A nanobody against imidazole glycerol phosphate synthase subunit HisH

The starting design is a 124-residue nanobody that sits with its three CDR loops and part of its framework against HisH from the Terrabacteria group.

The target sequence, possibly a single domain of the protein: MCLAVPAKVVEIKDQLAAVELNGVRRAASLMLLPEAKLGDYVLVHAGFAMQIVEAEEAERIEALRAEMRGAPRTVEHIL

The starting nanobody, numbered sequentially rather than by an antibody scheme: QVQLVESGGGLVQAGGSLRLSCAASERTYRFESMGWFRQAPGKEREFVAAIDLDDGTTDYADSVKGRFTISRDNNKNTISLQMNSLKPEDTAVYYCAAIAVSYDDDYFKMSLHWGQGTQVTVSS

The predicted pose of the binder on its target:
């Protein structure tokens, strides 16, 4: 199960945004969300910004994603 | 500079299949994602499918979901679009797109690259 990745828009150039989560930057296309602005929180899926969300919702989604990554079975067997 | 080269377009009857390919010419850039867009005459370019080249996540337009499949090959600089159950409304020029990123002197850079397009025509 893949969740869209919440991230903050920190730079816009044409149809691209630099988005940031936990200090890590990625590029996302704004072709599906041309109304996004600097400082917005967006959900990114497959390299595209899909929707603008409130900061609280972005925080909830990231918390859910972190919980899914923390599942002990996968981490314990990969080292 | 990055060049994206599409291939596999053509004329096919409704219900048929085509497979498009897109190859990036430059191997030194890091691509974060690639995808397909299409444009029919008199319409705006629309999203078809995309793939995240880091984790393999895919997304599709509702109009093609279940009929089209995007995939990448092992070298990650080539993607394909398998198009099944084609309909006349799928007729368009199909464009490959790629998002490249880099750090240059600690500055994050990003760029969007487009192919020249390949025509897909679906006759009834």

All structures and outcomes here are computed predictions, and none is a laboratory measurement. The binder's E32 and D52 form salt bridges with target R26, while CDR2 rests against target H45 and A46. In CDR3, I99, F108, M110 and L112 cover the strands bearing target L16, A18 and A27. Framework residues F37, F47 and W114 meet a hydrophobic patch of target M31, L32 and F48.

1. E32->Q changes a CDR1 glutamate that pairs with target R26 and hydrogen-bonds to the backbone of target A27. Due to this substitution, the predicted interaction is reinforced, and the variant becomes the running best. Glutamine gives up the salt bridge but keeps the hydrogen bond and lies against both residues. A neutral amide may be cheaper to bury than a carboxylate.

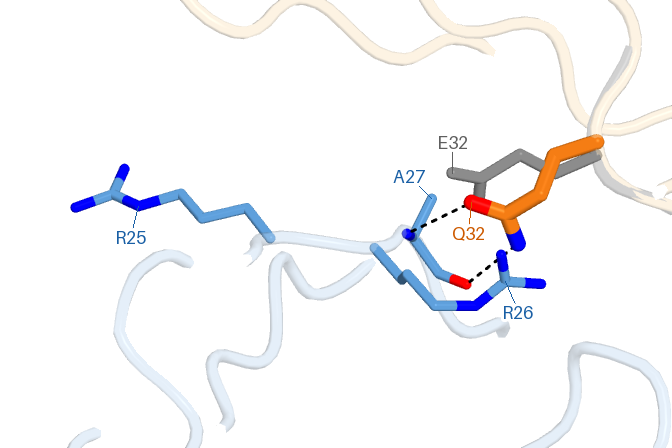
E32->Q beside target R25, R26 and A27, with the old side chain gray, the new one orange and the target's residues blue. Only one of the repeated predictions is pictured each time, with dashes for its possible hydrogen bonds; some don't hold up in repeat predictions, and the text doesn't count them.

2. Q32->I replaces that amide, which touches target R26 and A27, with a branched hydrocarbon. For this variant, binding to the target probably deteriorates sharply. No reliable docking emerges, so new contacts cannot be read, but isoleucine's side chain cannot make the hydrogen bond, a plausible cause.

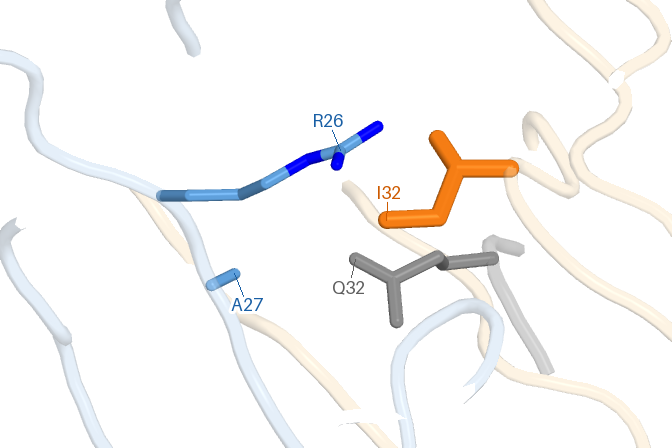
Q32->I with target R26 and A27.

3. T57->S removes a methyl group from a CDR2 residue that only grazes target H45 and A46. Against the target, it makes for an essentially unchanged binder in the prediction, and T57 stays. Serine brushes the same residues and target M1, suggesting that the methyl contributes little.

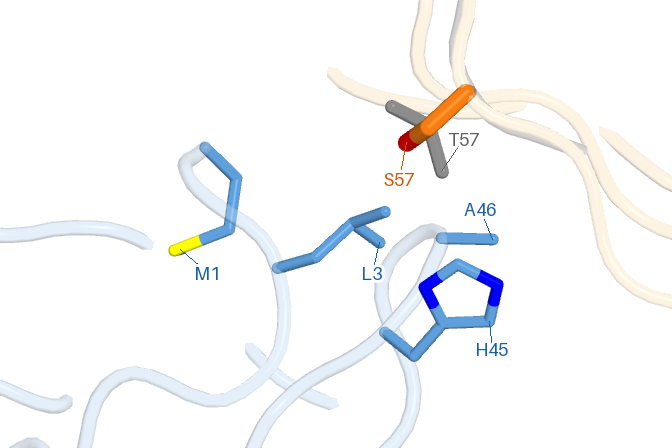
T57->S with target M1, L3, H45 and A46.

4. A50->V and I99->Y together enlarge residues that touch target F48 and L16, respectively. The pair is predicted to render the binder far less potent at binding the target, and both are dropped. The complex has no dependable arrangement. Crowding is a possible cause, but neither substitution can be singled out.

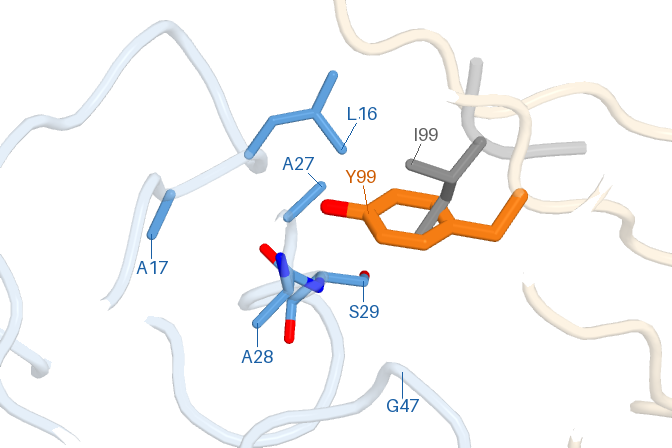
I99->Y with target L16, A27, S29 and G47 among the surrounding residues.

5. L112->M alters a CDR3 leucine resting on target L16. It is a predicted gain for binding and joins the running best. Methionine keeps L16 and also reaches target M31, so its longer, flexible chain probably fits this hydrophobic surface better.

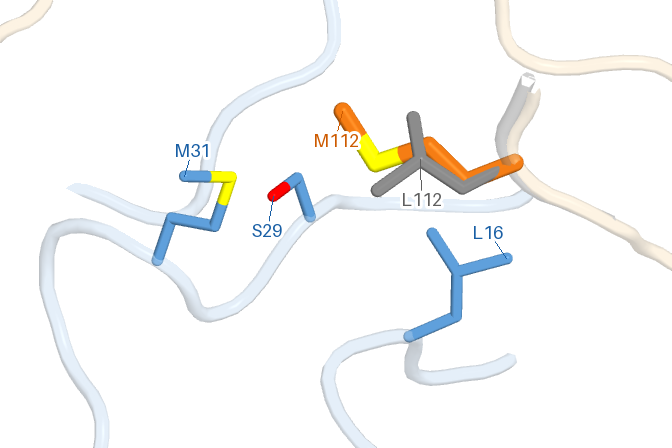
L112->M with target L16, S29 and M31.

6. A50->F puts an aromatic ring where a CDR2 methyl meets target F48. The modelled interaction is largely undisturbed, and A50 is retained. Phenylalanine touches F48 without finding another partner. The position evidently tolerates bulk, which casts suspicion on Y99 in variant 4, although valine's branching could pose its own problem.

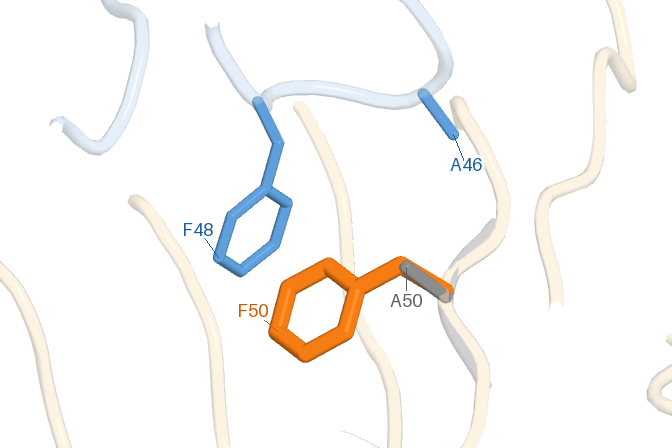
A50->F with target A46 and F48.

7. I51->F enlarges a CDR2 residue in marginal contact with target A46. For this variant, binding to the target probably deteriorates, so I51 stays. The ring makes no persistent target contact. This position usually faces a nanobody's core, where extra bulk could distort the loop.

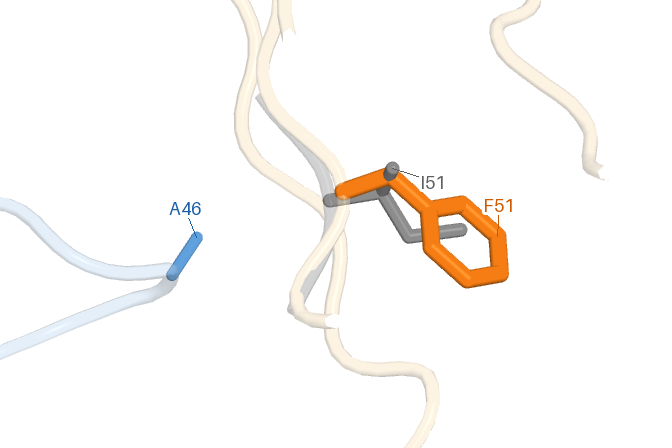
I51->F with target A46.

8. Q32->E restores the original charge at the residue touching target R26 and A27. Against the target, it makes for a worse predicted binder, and Q32 is kept. The salt bridge returns, the backbone hydrogen bond persists, and binder I99 gains contact with target S29. As in variant 1, the ion pair apparently fails to repay the cost of stripping water from the charge.

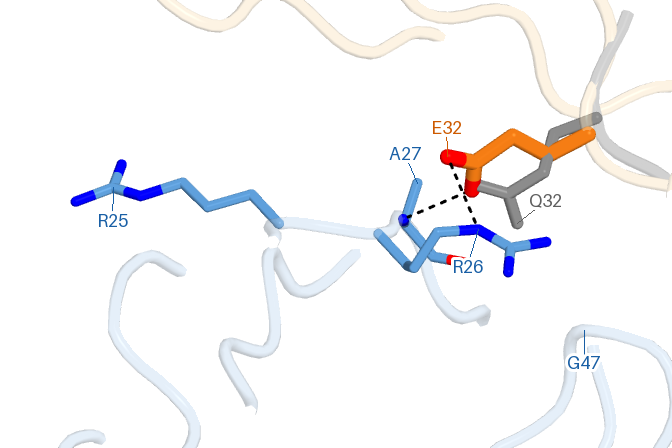
Q32->E with target R25, R26, A27 and G47.

9. D59->T exchanges a CDR2 aspartate lying against target H45. It renders the binder more potent at binding the target in the prediction, and is carried forward. Threonine touches both H45 and A46. Its methyl group and neutral hydroxyl may suit this loop better than a carboxylate that forms no salt bridge.

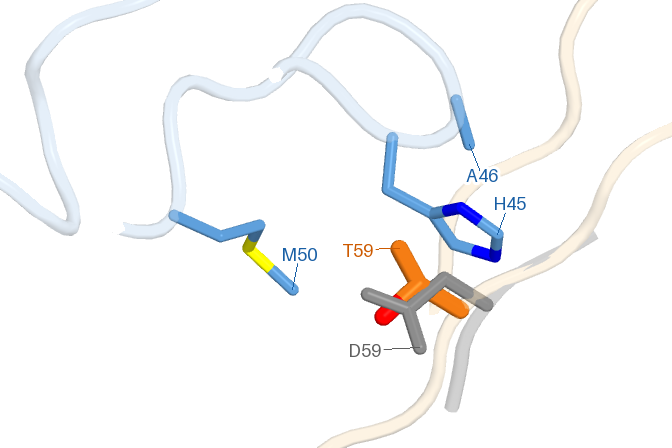
D59->T with target H45, A46 and M50.

10. D54->E lengthens a CDR2 acid that, in the running best, pairs with target R26. It is predicted to be about binding-neutral, and D54 remains. The salt bridge survives, while binder T57 loses contact with target H45 and binder T58 loses its backbone hydrogen bond to it. Either acid seems to serve, and those H45 contacts appear dispensable.

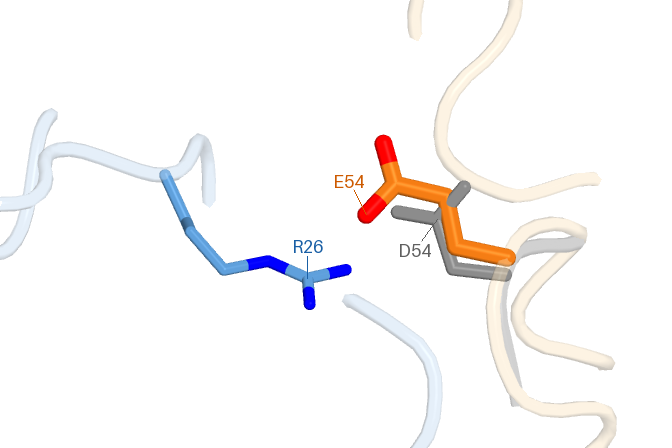
D54->E with target R26.

11. S33->I replaces a small CDR1 residue that skims target A46 and G47. Due to this substitution, the predicted interaction is severely undermined, and S33 stays. Isoleucine presses on G47, and binder D52 and T57 gain contacts with target A46. However, binder F37, F47 and T59 lose target F48, L32 and H45, respectively. The larger side chain probably acts as a wedge, tilting the framework off the hydrophobic patch.

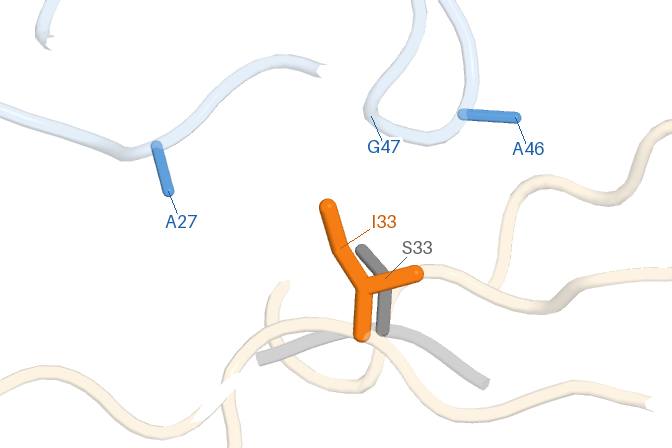
S33->I with target A27, A46 and G47.

12. R30->K and T57->S alter a CDR1 arginine with no lasting target contact and a threonine now resting on target H45. For this variant, binding to the target probably persists about unchanged, and neither is adopted. Lysine also lacks a partner, and serine merely brushes target A46. Binder M112 gains target F48 while binder T59 loses A46, so these small shifts may cancel.

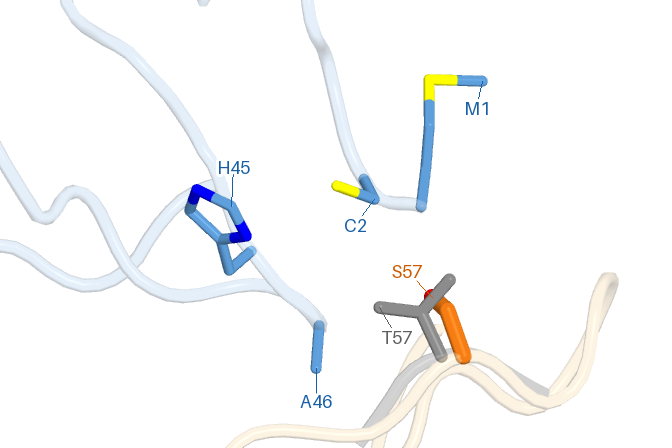
T57->S with target M1, C2, H45 and A46.

13. I51->V shortens the isoleucine that grazes target A46. Against the target, it makes for a binder predicted to be much the same, and I51 is retained. Valine keeps the faint contact. Taken with variant 7, this suggests that the position accepts a compact aliphatic group more readily than a ring.

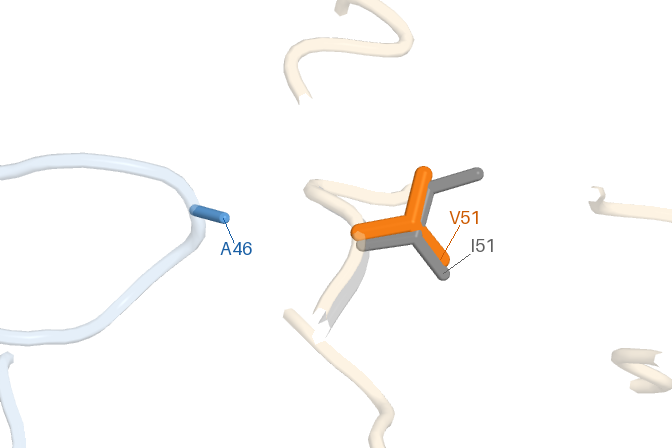
I51->V with target A46.

14. I99->V trims a CDR3 residue that now spans target L16 and G47. It is expected to render the binder less potent at binding the target, so I99 stays. Valine holds L16 but no longer reaches G47, and a new contact between binder D52 and target A46 does not compensate. The missing carbon probably leaves a gap.

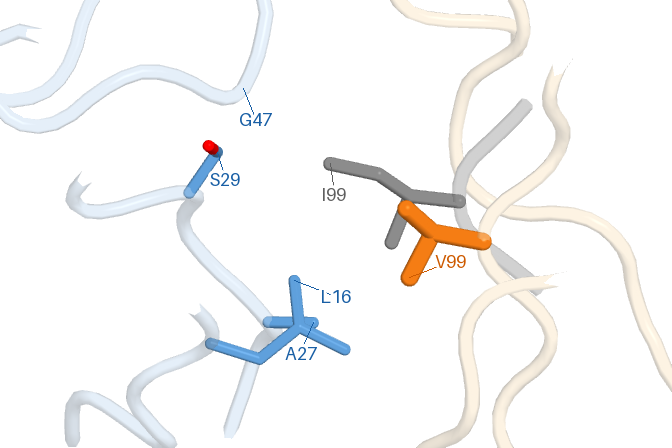
I99->V with target L16, A27, S29 and G47.

15. D52->F exchanges an aspartate paired with target R26 for an aromatic ring. It is a large predicted loss for binding and is discarded. Phenylalanine meets target A46 and binder I99 gains target S29, but the salt bridge disappears, and binder Q32 and D54 also lose hold of R26. D52 appears to organize the whole polar network around this arginine.

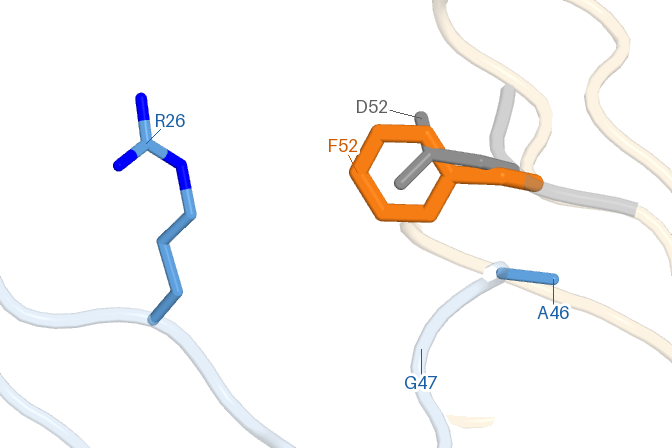
D52->F with target R26, A46 and G47.

16. T57->D and Y107->E place acids at a CDR2 position touching target H45 and a CDR3 position with no consistent target contact. Due to the pair, the predicted interaction is reinforced, and both enter the running best. D57 only skirts target H45 and A46, and E107 has no steady partner. Binder M112 trades target M31 for F48, binder T58 loses its hydrogen bond to H45, and binder T59 loses A46. These contacts do not explain the gain, and neither substitution can take sole credit.

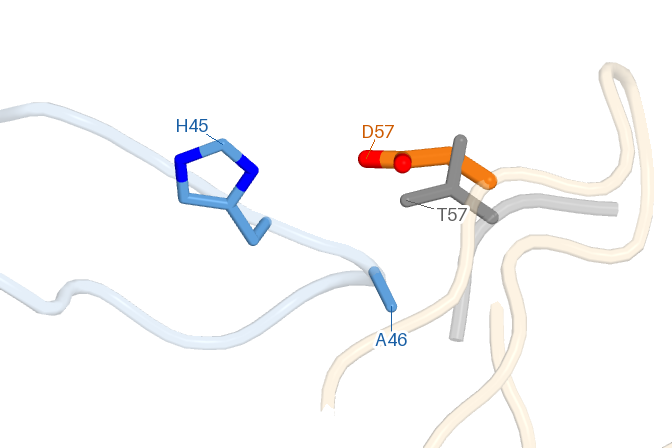
T57->D with target H45 and A46.

17. M110->W enlarges a CDR3 methionine lying across target L16, A17, A18 and A27. For this variant, binding to the target probably deteriorates, and M110 is kept. Tryptophan retains those partners, adds target E11 and K13, and makes hydrogen bonds involving backbone at K13 and L16, while binder M112 regains target M31. The added contacts leave the decline unexplained, though the rigid ring may strain the loop.

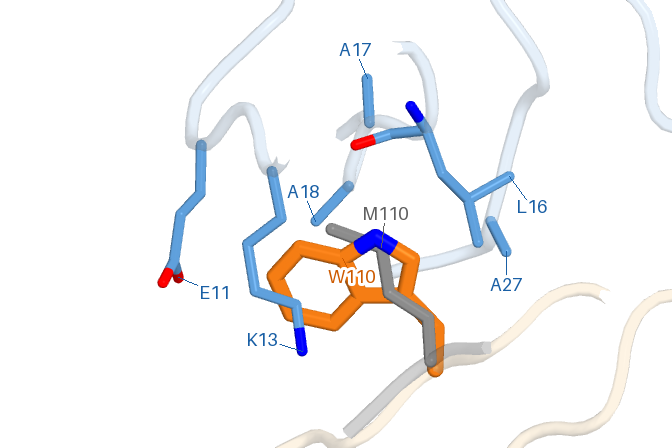
M110->W with target E11, K13, L16, A17, A18 and A27.

The overall best is variant 16, which carries E32->Q, T57->D, D59->T, Y107->E and L112->M. It is predicted to bind far better than the starting design, with a confidently modelled interface.

Its sequence: QVQLVESGGGLVQAGGSLRLSCAASERTYRFQSMGWFRQAPGKEREFVAAIDLDDGDTTYADSVKGRFTISRDNNKNTISLQMNSLKPEDTAVYYCAAIAVSYDDDEFKMSMHWGQGTQVTVSS

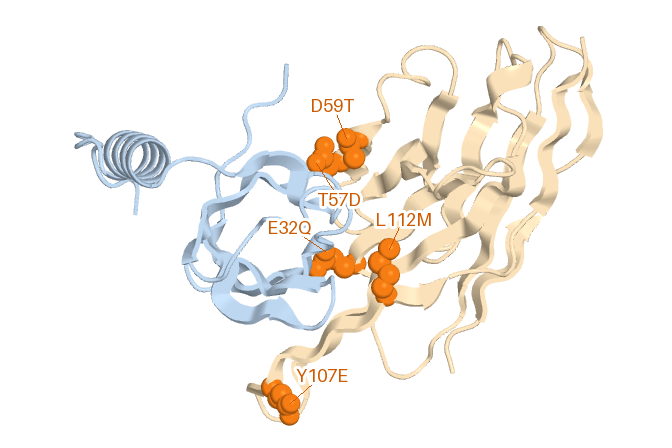
The whole final complex, with the target pale blue, the binder pale orange and the side chains that differ from the start as orange spheres.

The predictions favor a binder that combines a polar network around target R26 with closely fitted hydrophobic contacts. R26 is best served by acids at binder positions 52 and 54, with either length acceptable at 54, and by a neutral glutamine at 32 that hydrogen-bonds to the A27 backbone. Binder R30 ends up near R26, like charge to like, but no uncharged replacement is tested. Target A46 and G47 favor a small neighbor such as binder S33, which hydrogen-bonds to the A46 backbone in the final design, and target H45 favors threonine over aspartate at binder 59. Acids at binder 57 and 107 are supported only as a pair.

On the hydrophobic side, the predictions favor isoleucine at binder 99 and flexible methionines at 110 and 112 around target L16. Binder F108 covers target A18 and R25 through A27, and the framework aromatics F37, F47 and W114 cover target M31, L32 and F48, though none of these binder residues is varied. The substitutions to avoid are isoleucine or glutamate at 32, a ring in place of the acid at 52, shortening at 99, and added bulk at 33, 51 or 110, even where that bulk creates new contacts.